Q: The target is a carboxymuconolactone decarboxylase-like domain-containing protein from Mycobacteriales.

Target sequence: MTNENGQRAAAGLATMRGMLGPEVVERLTKRNEIAPNWHRWTTEVLFGDAWQGADLDLRTRSMITVAALIPLSFPRELGLHMRGALHNGVTIEELAAIIQHVGFYAGWPAAGQSLNILTEIASETVDDHVS

Starting binder sequence: SEEEAEEILRRAMENVLKNYKDDPEKALELVVETFKDYILKNPEFKDASKEELEEEMREFLKKYVPDFEKFPEEIKEKYKKMKDKAIEELLKRR

Predicted starting complex, target first:
Amino acid sequence: MTNENGQRAAAGLATMRGMLGPEVVERLTKRNEIAPNWHRWTTEVLFGDAWQGADLDLRTRSMITVAALIPLSFPRELGLHMRGALHNGVTIEELAAIIQHVGFYAGWPAAGQSLNILTEIASETVDDHVS
Amino acid sequence: SEEEAEEILRRAMENVLKNYKDDPEKALELVVETFKDYILKNPEFKDASKEELEEEMREFLKKYVPDFEKFPEEIKEKYKKMKDKAIEELLKRR
Repeated sequence: MTNENGQRAAAGLATMRGMLGPEVVERLTKRNEIAPNWHRWTTEVLFGDAWQGADLDLRTRSMITVAALIPLSFPRELGLHMRGALHNGVTIEELAAIIQHVGFYAGWPAAGQSLNILTEIASETVDDHVS
Repeated sequence: SEEEAEEILRRAMENVLKNYKDDPEKALELVVETFKDYILKNPEFKDASKEELEEEMREFLKKYVPDFEKFPEEIKEKYKKMKDKAIEELLKRR
């Protein structure tokens, strides 16, 4: 029992650090004083259990998550998960295809905004290499 | 179960670490940060001694980076600094 919760939390935090970055973990930690259950559920359940299921791999889960966020108008969360998807092996070309496909069903303006976010992410990668 | 949770952590670490095959310093940084999180979230280690934390860290490293001894000495030294800092931070959290 006692090691079980620590192991799930560690798995969730490792996943968040890897695919979303350390700043997301830092923000989550700050919330712990006000909402400790939010921290626990995010690390132990969402990322430490649901994201770890063997039925869908991380790449597939990232594609589904991005698709779900496109019509919801949460641009920071969408950008974080686009970067997370790249970390999990999804390509820029695949993300563009997902955005366009979802746009046909969920709205062309939301897809357009999503493409703007993806374009910014793609340009950061090129700019970082050029310094 | 504890067995399920242990398998979850193993799979998570495998998935994350495969993306750092070409960057062993970042892989080791992730391992050290994950170790800190594991200790802090596990009440069994609330009163752990420095010696107990050092042994736990050695086992953690062996489990997730079994080829650590093959790394360049520069990288091993960077790990040692990260690990020493992490254990010092954990001891302050008593």

A: Every structure and outcome here is a computational prediction, not an observation.

Q: Should the binder variant Leu9Gln/Lys41Asn be considered a downgrade from the start?

A: Yes, a large predicted downgrade. Leu9, in helix 1, lies against target Gln7, Ala10 and Ala11, while Lys41, in helix 2, touches target Ala9 and hydrogen-bonds to His39. The variant cannot be placed reliably. Polar glutamine may suit the alanine patch poorly, though either change could be responsible.

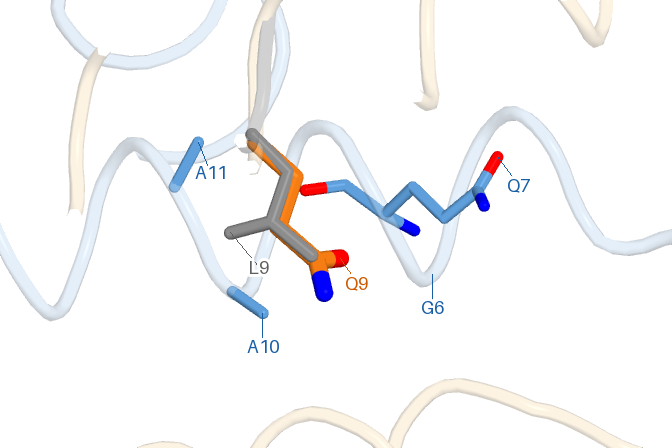
Leu9Gln near target Gln7, Ala10 and Ala11, with the old side chain gray, the new one orange and target residues blue. Throughout, dashed lines are the polar contacts of just the one model drawn; the text follows the consensus of the predictions, so the two can differ.

Q: Does Tyr20Phe/Asp37Gly help or hurt?

A: It is predicted to hurt. Tyr20 rests on target His87, and Asp37 meets target Leu13 and forms a salt bridge with Arg17. The changes remove a hydroxyl and a charge, and leave the pose uncertain.

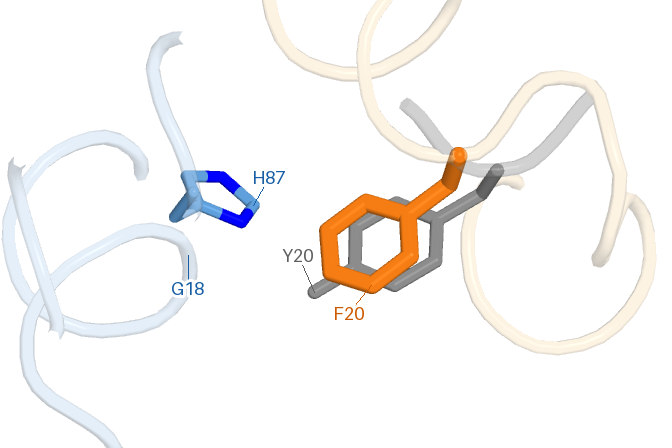
Tyr20Phe near target Gly18 and His87.

Q: Does Glu6Asp/Leu9Gln improve binding, or is it a liability?

A: It's a major predicted liability, with no dependable pose. Glu6 originally makes a backbone hydrogen bond with target Gln7. Gln9 recurs in this second steep drop, casting suspicion on it without isolating it.

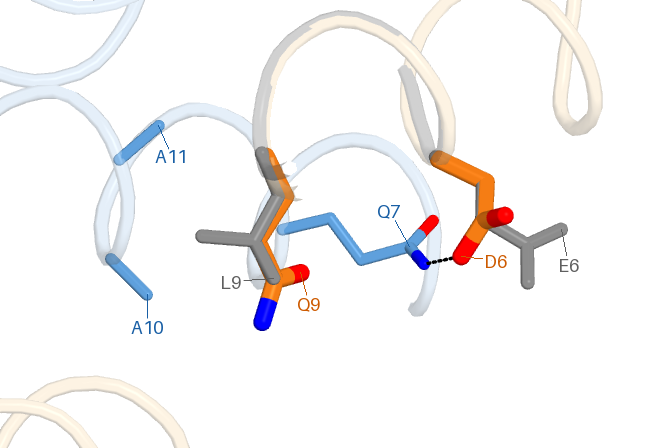
Glu6Asp/Leu9Gln near target Gln7, Ala10 and Ala11.

Q: Were the binder to carry Asn15Pro, how would it fare?

A: Likely worse than the start. Asn15 touches target Leu58, and the variant has no trustworthy placement. Proline lacks a backbone amide hydrogen and probably disrupts helix 1.

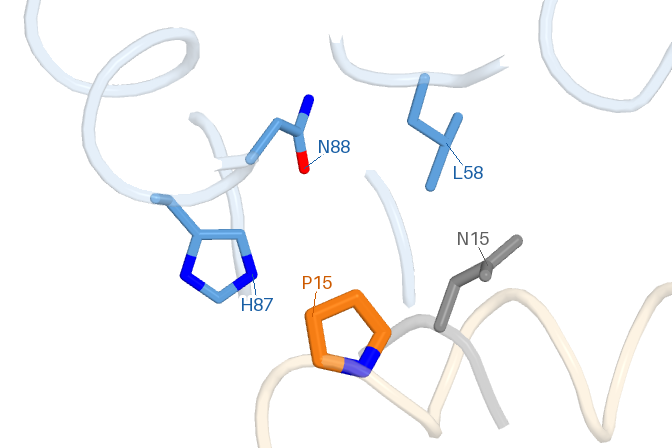
Asn15Pro near target Leu58, His87 and Asn88.

Q: Does Tyr38Gln/Lys41Thr weaken binding?

A: Yes, in the model. Tyr38 covers target Gly6, Gln7 and Ala10. Losing its broad ring or the reach of Lys41 could explain why the pose becomes doubtful.

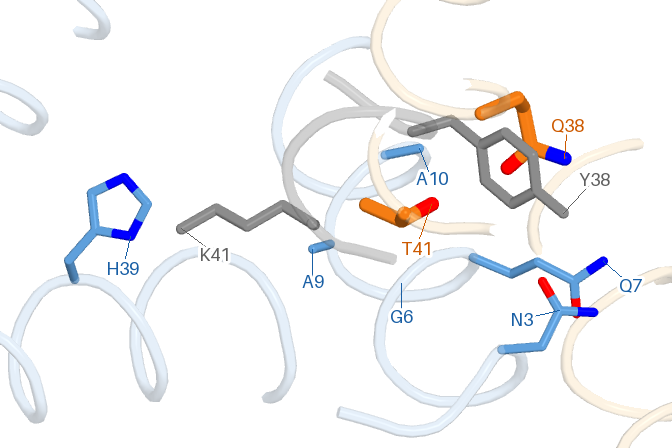
Tyr38Gln/Lys41Thr near target Gly6, Gln7, Ala9, Ala10 and His39.

Q: Is Leu30Met/Asp37Val a downgrade?

A: No, a predicted upgrade, and it becomes the best design so far. In helix 2, Met30 keeps leucine's contact with target Arg17 and adds Ala14. Val37 gives up the salt bridge but touches target Ala9, Ala10 and Leu13. Extra nonpolar contact may help, though neither change can take sole credit.

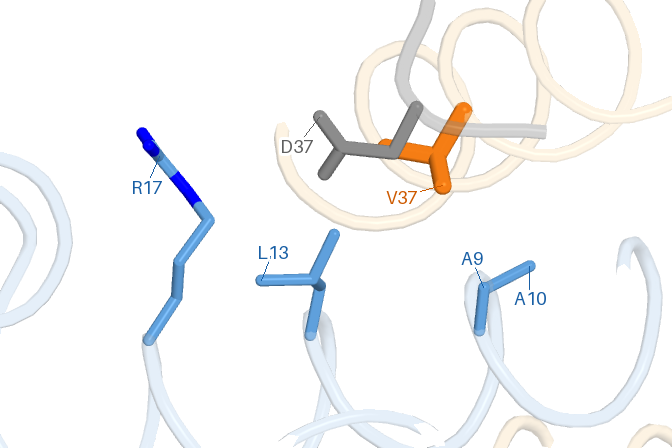
Asp37Val near target Ala9, Ala10, Leu13 and Arg17.

Q: On that design, does Ile8Met/Thr34Tyr help or hurt?

A: It hurts badly in the prediction, leaving no reliable pose. Ile8 sits against target Arg8, Asp49 and Gln52, and Thr34 against target Ala10. Tyrosine may be too bulky there, but methionine could also contribute.

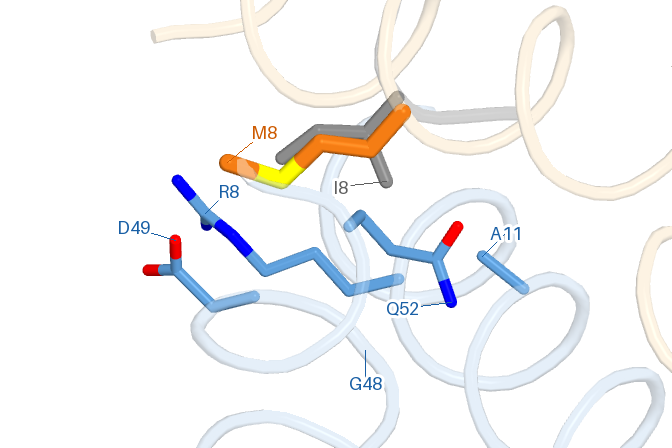
Ile8Met near target Arg8, Asp49 and Gln52.

Q: Is Tyr20Ile an improvement or a liability?

A: A severe predicted liability. The binder can no longer be placed with confidence, which suggests that branched isoleucine cannot replace a flat ring against target His87.

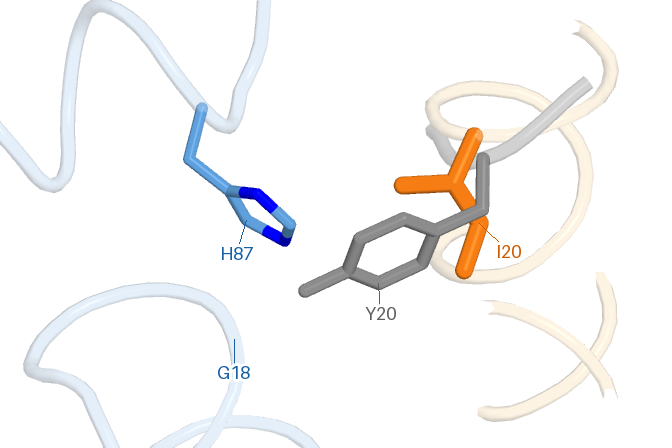
Tyr20Ile, laid onto the earlier design's pose, near target Gly18 and His87.

Q: How would Leu9Met/Tyr20Ala fare?

A: Likely worse than the best design so far. Met9 keeps target Gln7 but loses Ala10 and Ala11, and Ala20 no longer reaches target His87. Binder Met30 also loses its contacts, so the interface thins in several places.

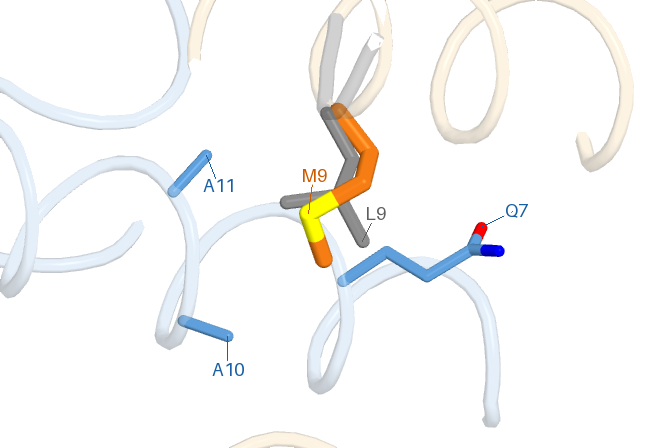
Leu9Met near target Gln7, Ala10 and Ala11.

Q: Does Ile8Ala/Met30Leu weaken binding?

A: Yes, it is expected to. Little Ala8 retains only target Gln52, losing Arg8 and Asp49, while Leu30 makes no lasting contact where methionine met target Ala14 and Arg17. Both positions may need the reach.

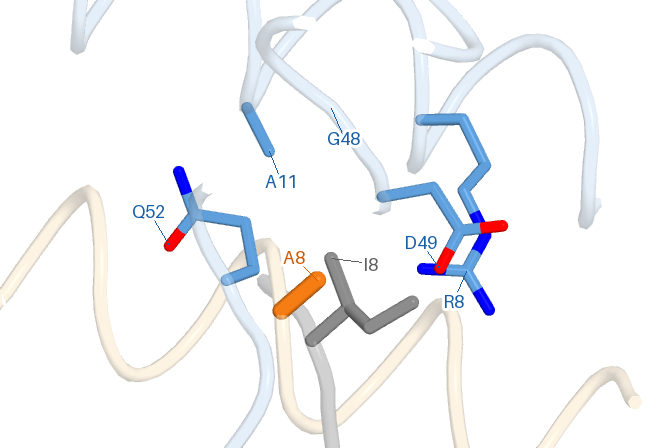
Ile8Ala near target Arg8, Asp49 and Gln52.

Q: Should Glu6Asp/Thr34Ala count as a downgrade?

A: No, it is a computed upgrade, and both changes carry forward. Glu6 by now only grazes target Gln7, whereas the shorter Asp6 hydrogen-bonds to it. Ala34 has less contact with target Ala10 than threonine does. Elsewhere, binder Arg11 gains target Ala54, and binder Lys41 pairs with target Glu44. The new hydrogen bond may help, but it is not tested alone.

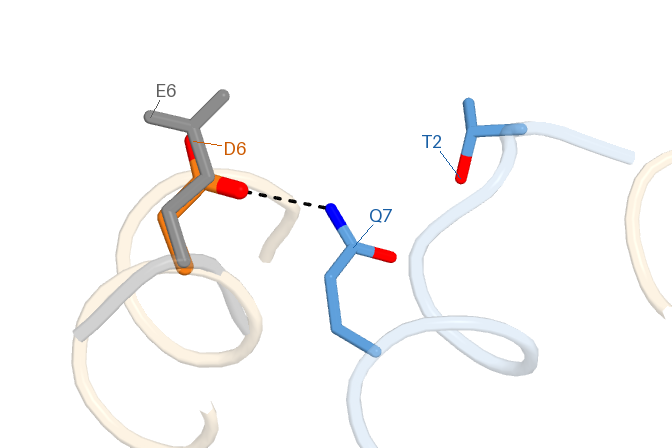
Glu6Asp near target Thr2 and Gln7.

Q: Does Ala34Gly help or hurt?

A: It is predicted to hurt greatly. Both residues just brush target Ala10, so contacts don't explain it. Glycine's flexibility may destabilize helix 2.

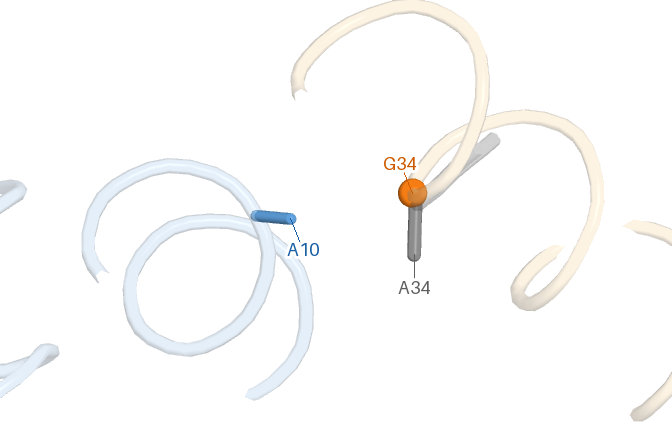
Ala34Gly near target Ala10.

Q: Does Val37Asp improve binding, or is it a liability?

A: It improves predicted binding, giving a new best design so far. Aspartate loses target Ala9 but keeps Ala10 and Leu13 and restores the salt bridge to Arg17. That pairing seems to outweigh the loss of the Met30 contact with target Ala14 and the Lys41 bridge. The earlier gain may therefore owe more to Met30 than to valine, although the background differs.

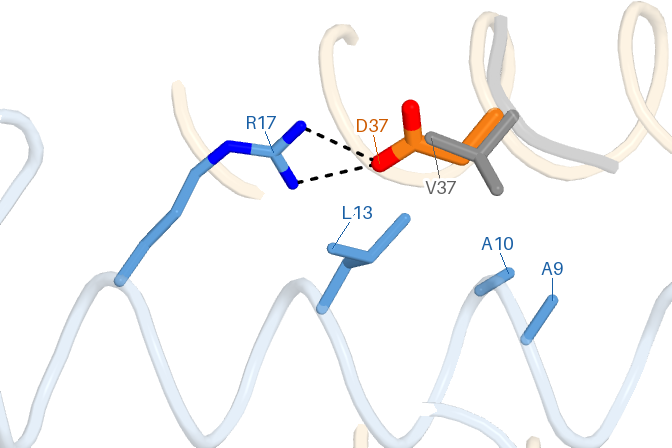
Val37Asp near target Ala9, Ala10, Leu13 and Arg17.

Q: How would the binder fare with Ala12Leu?

A: Likely far worse than the best design so far. Ala12 faces target Ala11, and with leucine no convincing pose emerges. The gap is probably too narrow for a larger side chain.

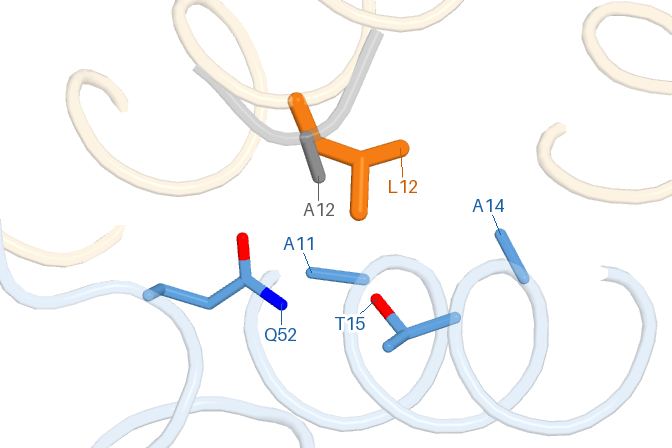
Ala12Leu near target Ala11, Ala14, Thr15 and Gln52.

Q: Does Asn19His weaken binding?

A: Yes, according to the prediction. Asn19 touches target His87 and hydrogen-bonds to Asn88, while histidine bonds to His87 instead. Despite polar gains elsewhere, helix 1 loses target Asp49, Ala54 and Leu58, so the ring may shift its seating.

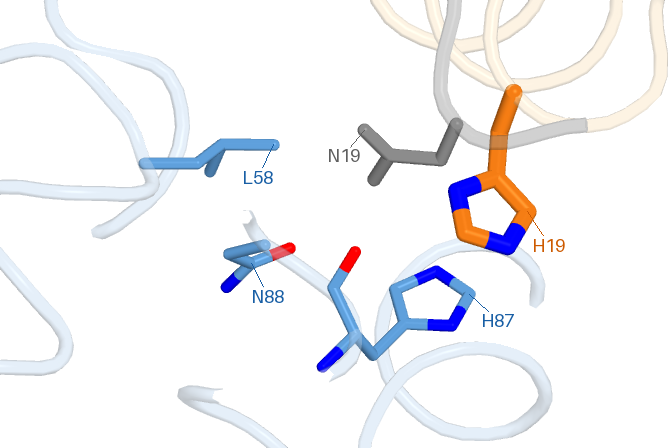
Asn19His near target Leu58, His87 and Asn88.

Q: Is Arg11Met/Met13Leu a downgrade?

A: Yes, a large one in the model. Arg11 hydrogen-bonds to the backbone of target Gln52 and touches Ala54, while methionine cannot donate that bond and only skims Gln52. Position 13 stays marginal to target Ala14, making arginine's loss the likelier cause.

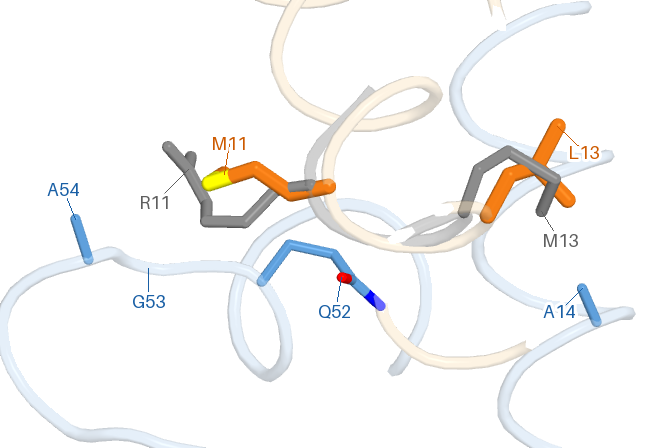
Arg11Met/Met13Leu near target Ala14, Gln52, Gly53 and Ala54.

Q: Does Leu9Tyr/Glu33Tyr help or hurt?

A: It is expected to hurt sharply, and the pose is unresolved. Glu33 has only a faint contact with target Arg17, whereas Leu9 is well seated, so crowding at position 9 is the stronger suspect.

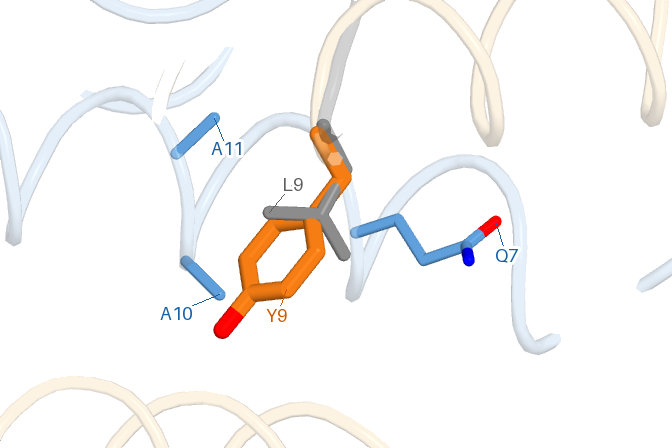
Leu9Tyr near target Gln7, Ala10 and Ala11.

Q: Is Glu2Asp/Leu9Phe an improvement or a liability?

A: A large predicted liability. Glu2 hydrogen-bonds to target Asn5 and Gln7. Asp2 instead makes a backbone hydrogen bond with target Glu4, bringing like charges close. Phe9 keeps target Ala10 and Ala11 but loses Gln7. Repulsion and a poorer fit could both matter.

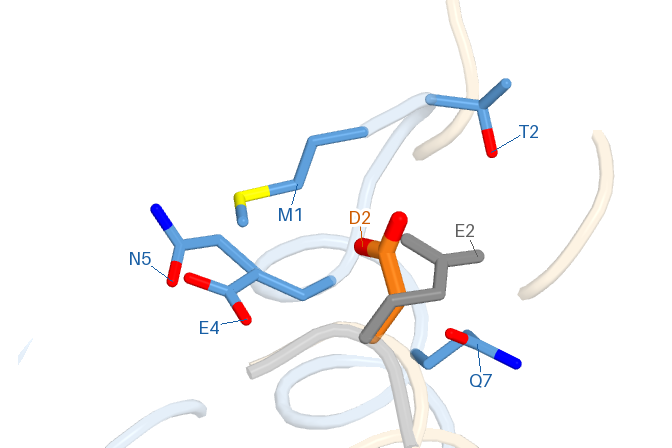
Glu2Asp near target Glu4, Asn5 and Gln7.

Q: How would Met13Phe fare?

A: Likely worse than the best design so far. Either residue scarcely reaches target Ala14. Binder Asp37 loses target Ala10 while other contacts appear, so the contacts offer no clear explanation.

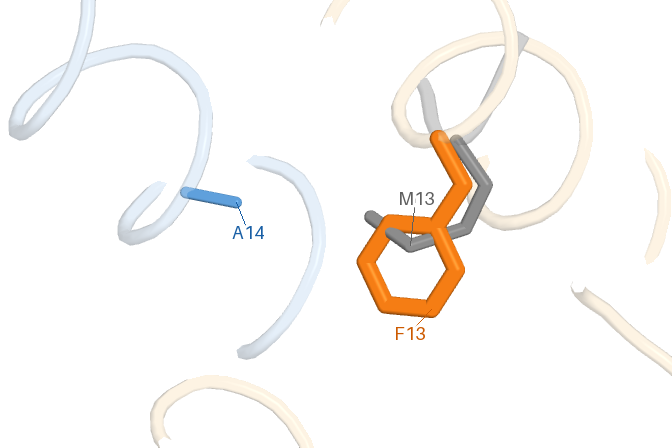
Met13Phe near target Ala14.

Q: Which design comes out best overall?

A: The one carrying Glu6Asp/Leu30Met/Thr34Ala, with Asp37 restored. It is predicted to bind far better than the start, with a confidently modelled interface.

Final sequence: SEEEADEILRRAMENVLKNYKDDPEKALEMVVEAFKDYILKNPEFKDASKEELEEEMREFLKKYVPDFEKFPEEIKEKYKKMKDKAIEELLKRR

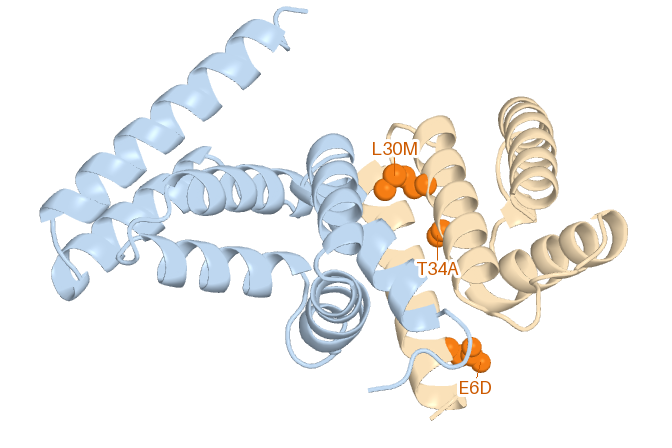
The final complex, with the target pale blue, the binder pale orange and side chains differing from the start as orange spheres.

Q: What does this target want from a binder?

A: The predictions favor a close fit to its alanine-rich helix: binder Leu9 against target Gln7, Ala10 and Ala11, small Ala12 opposite target Ala11, and alanine at binder position 34. Ile8 and Tyr38 supply broader contact, and Met30 reaches target Arg17, though the evidence for these three comes from paired changes.

Around that core, they favor polar partners: binder Glu2 and Asp6 for target Gln7, Arg11 for the backbone of target Gln52, Asn19 for target Asn88, and Asp37 for target Arg17. Tyrosine remains the preferred residue at position 20, against target His87.

They disfavor proline or glycine in the contact helices, extra bulk at positions 12 and 13, and probably an acid close to target Glu4. Every variant replacing Leu9 or Tyr20 is predicted to fare worse, so both are best kept.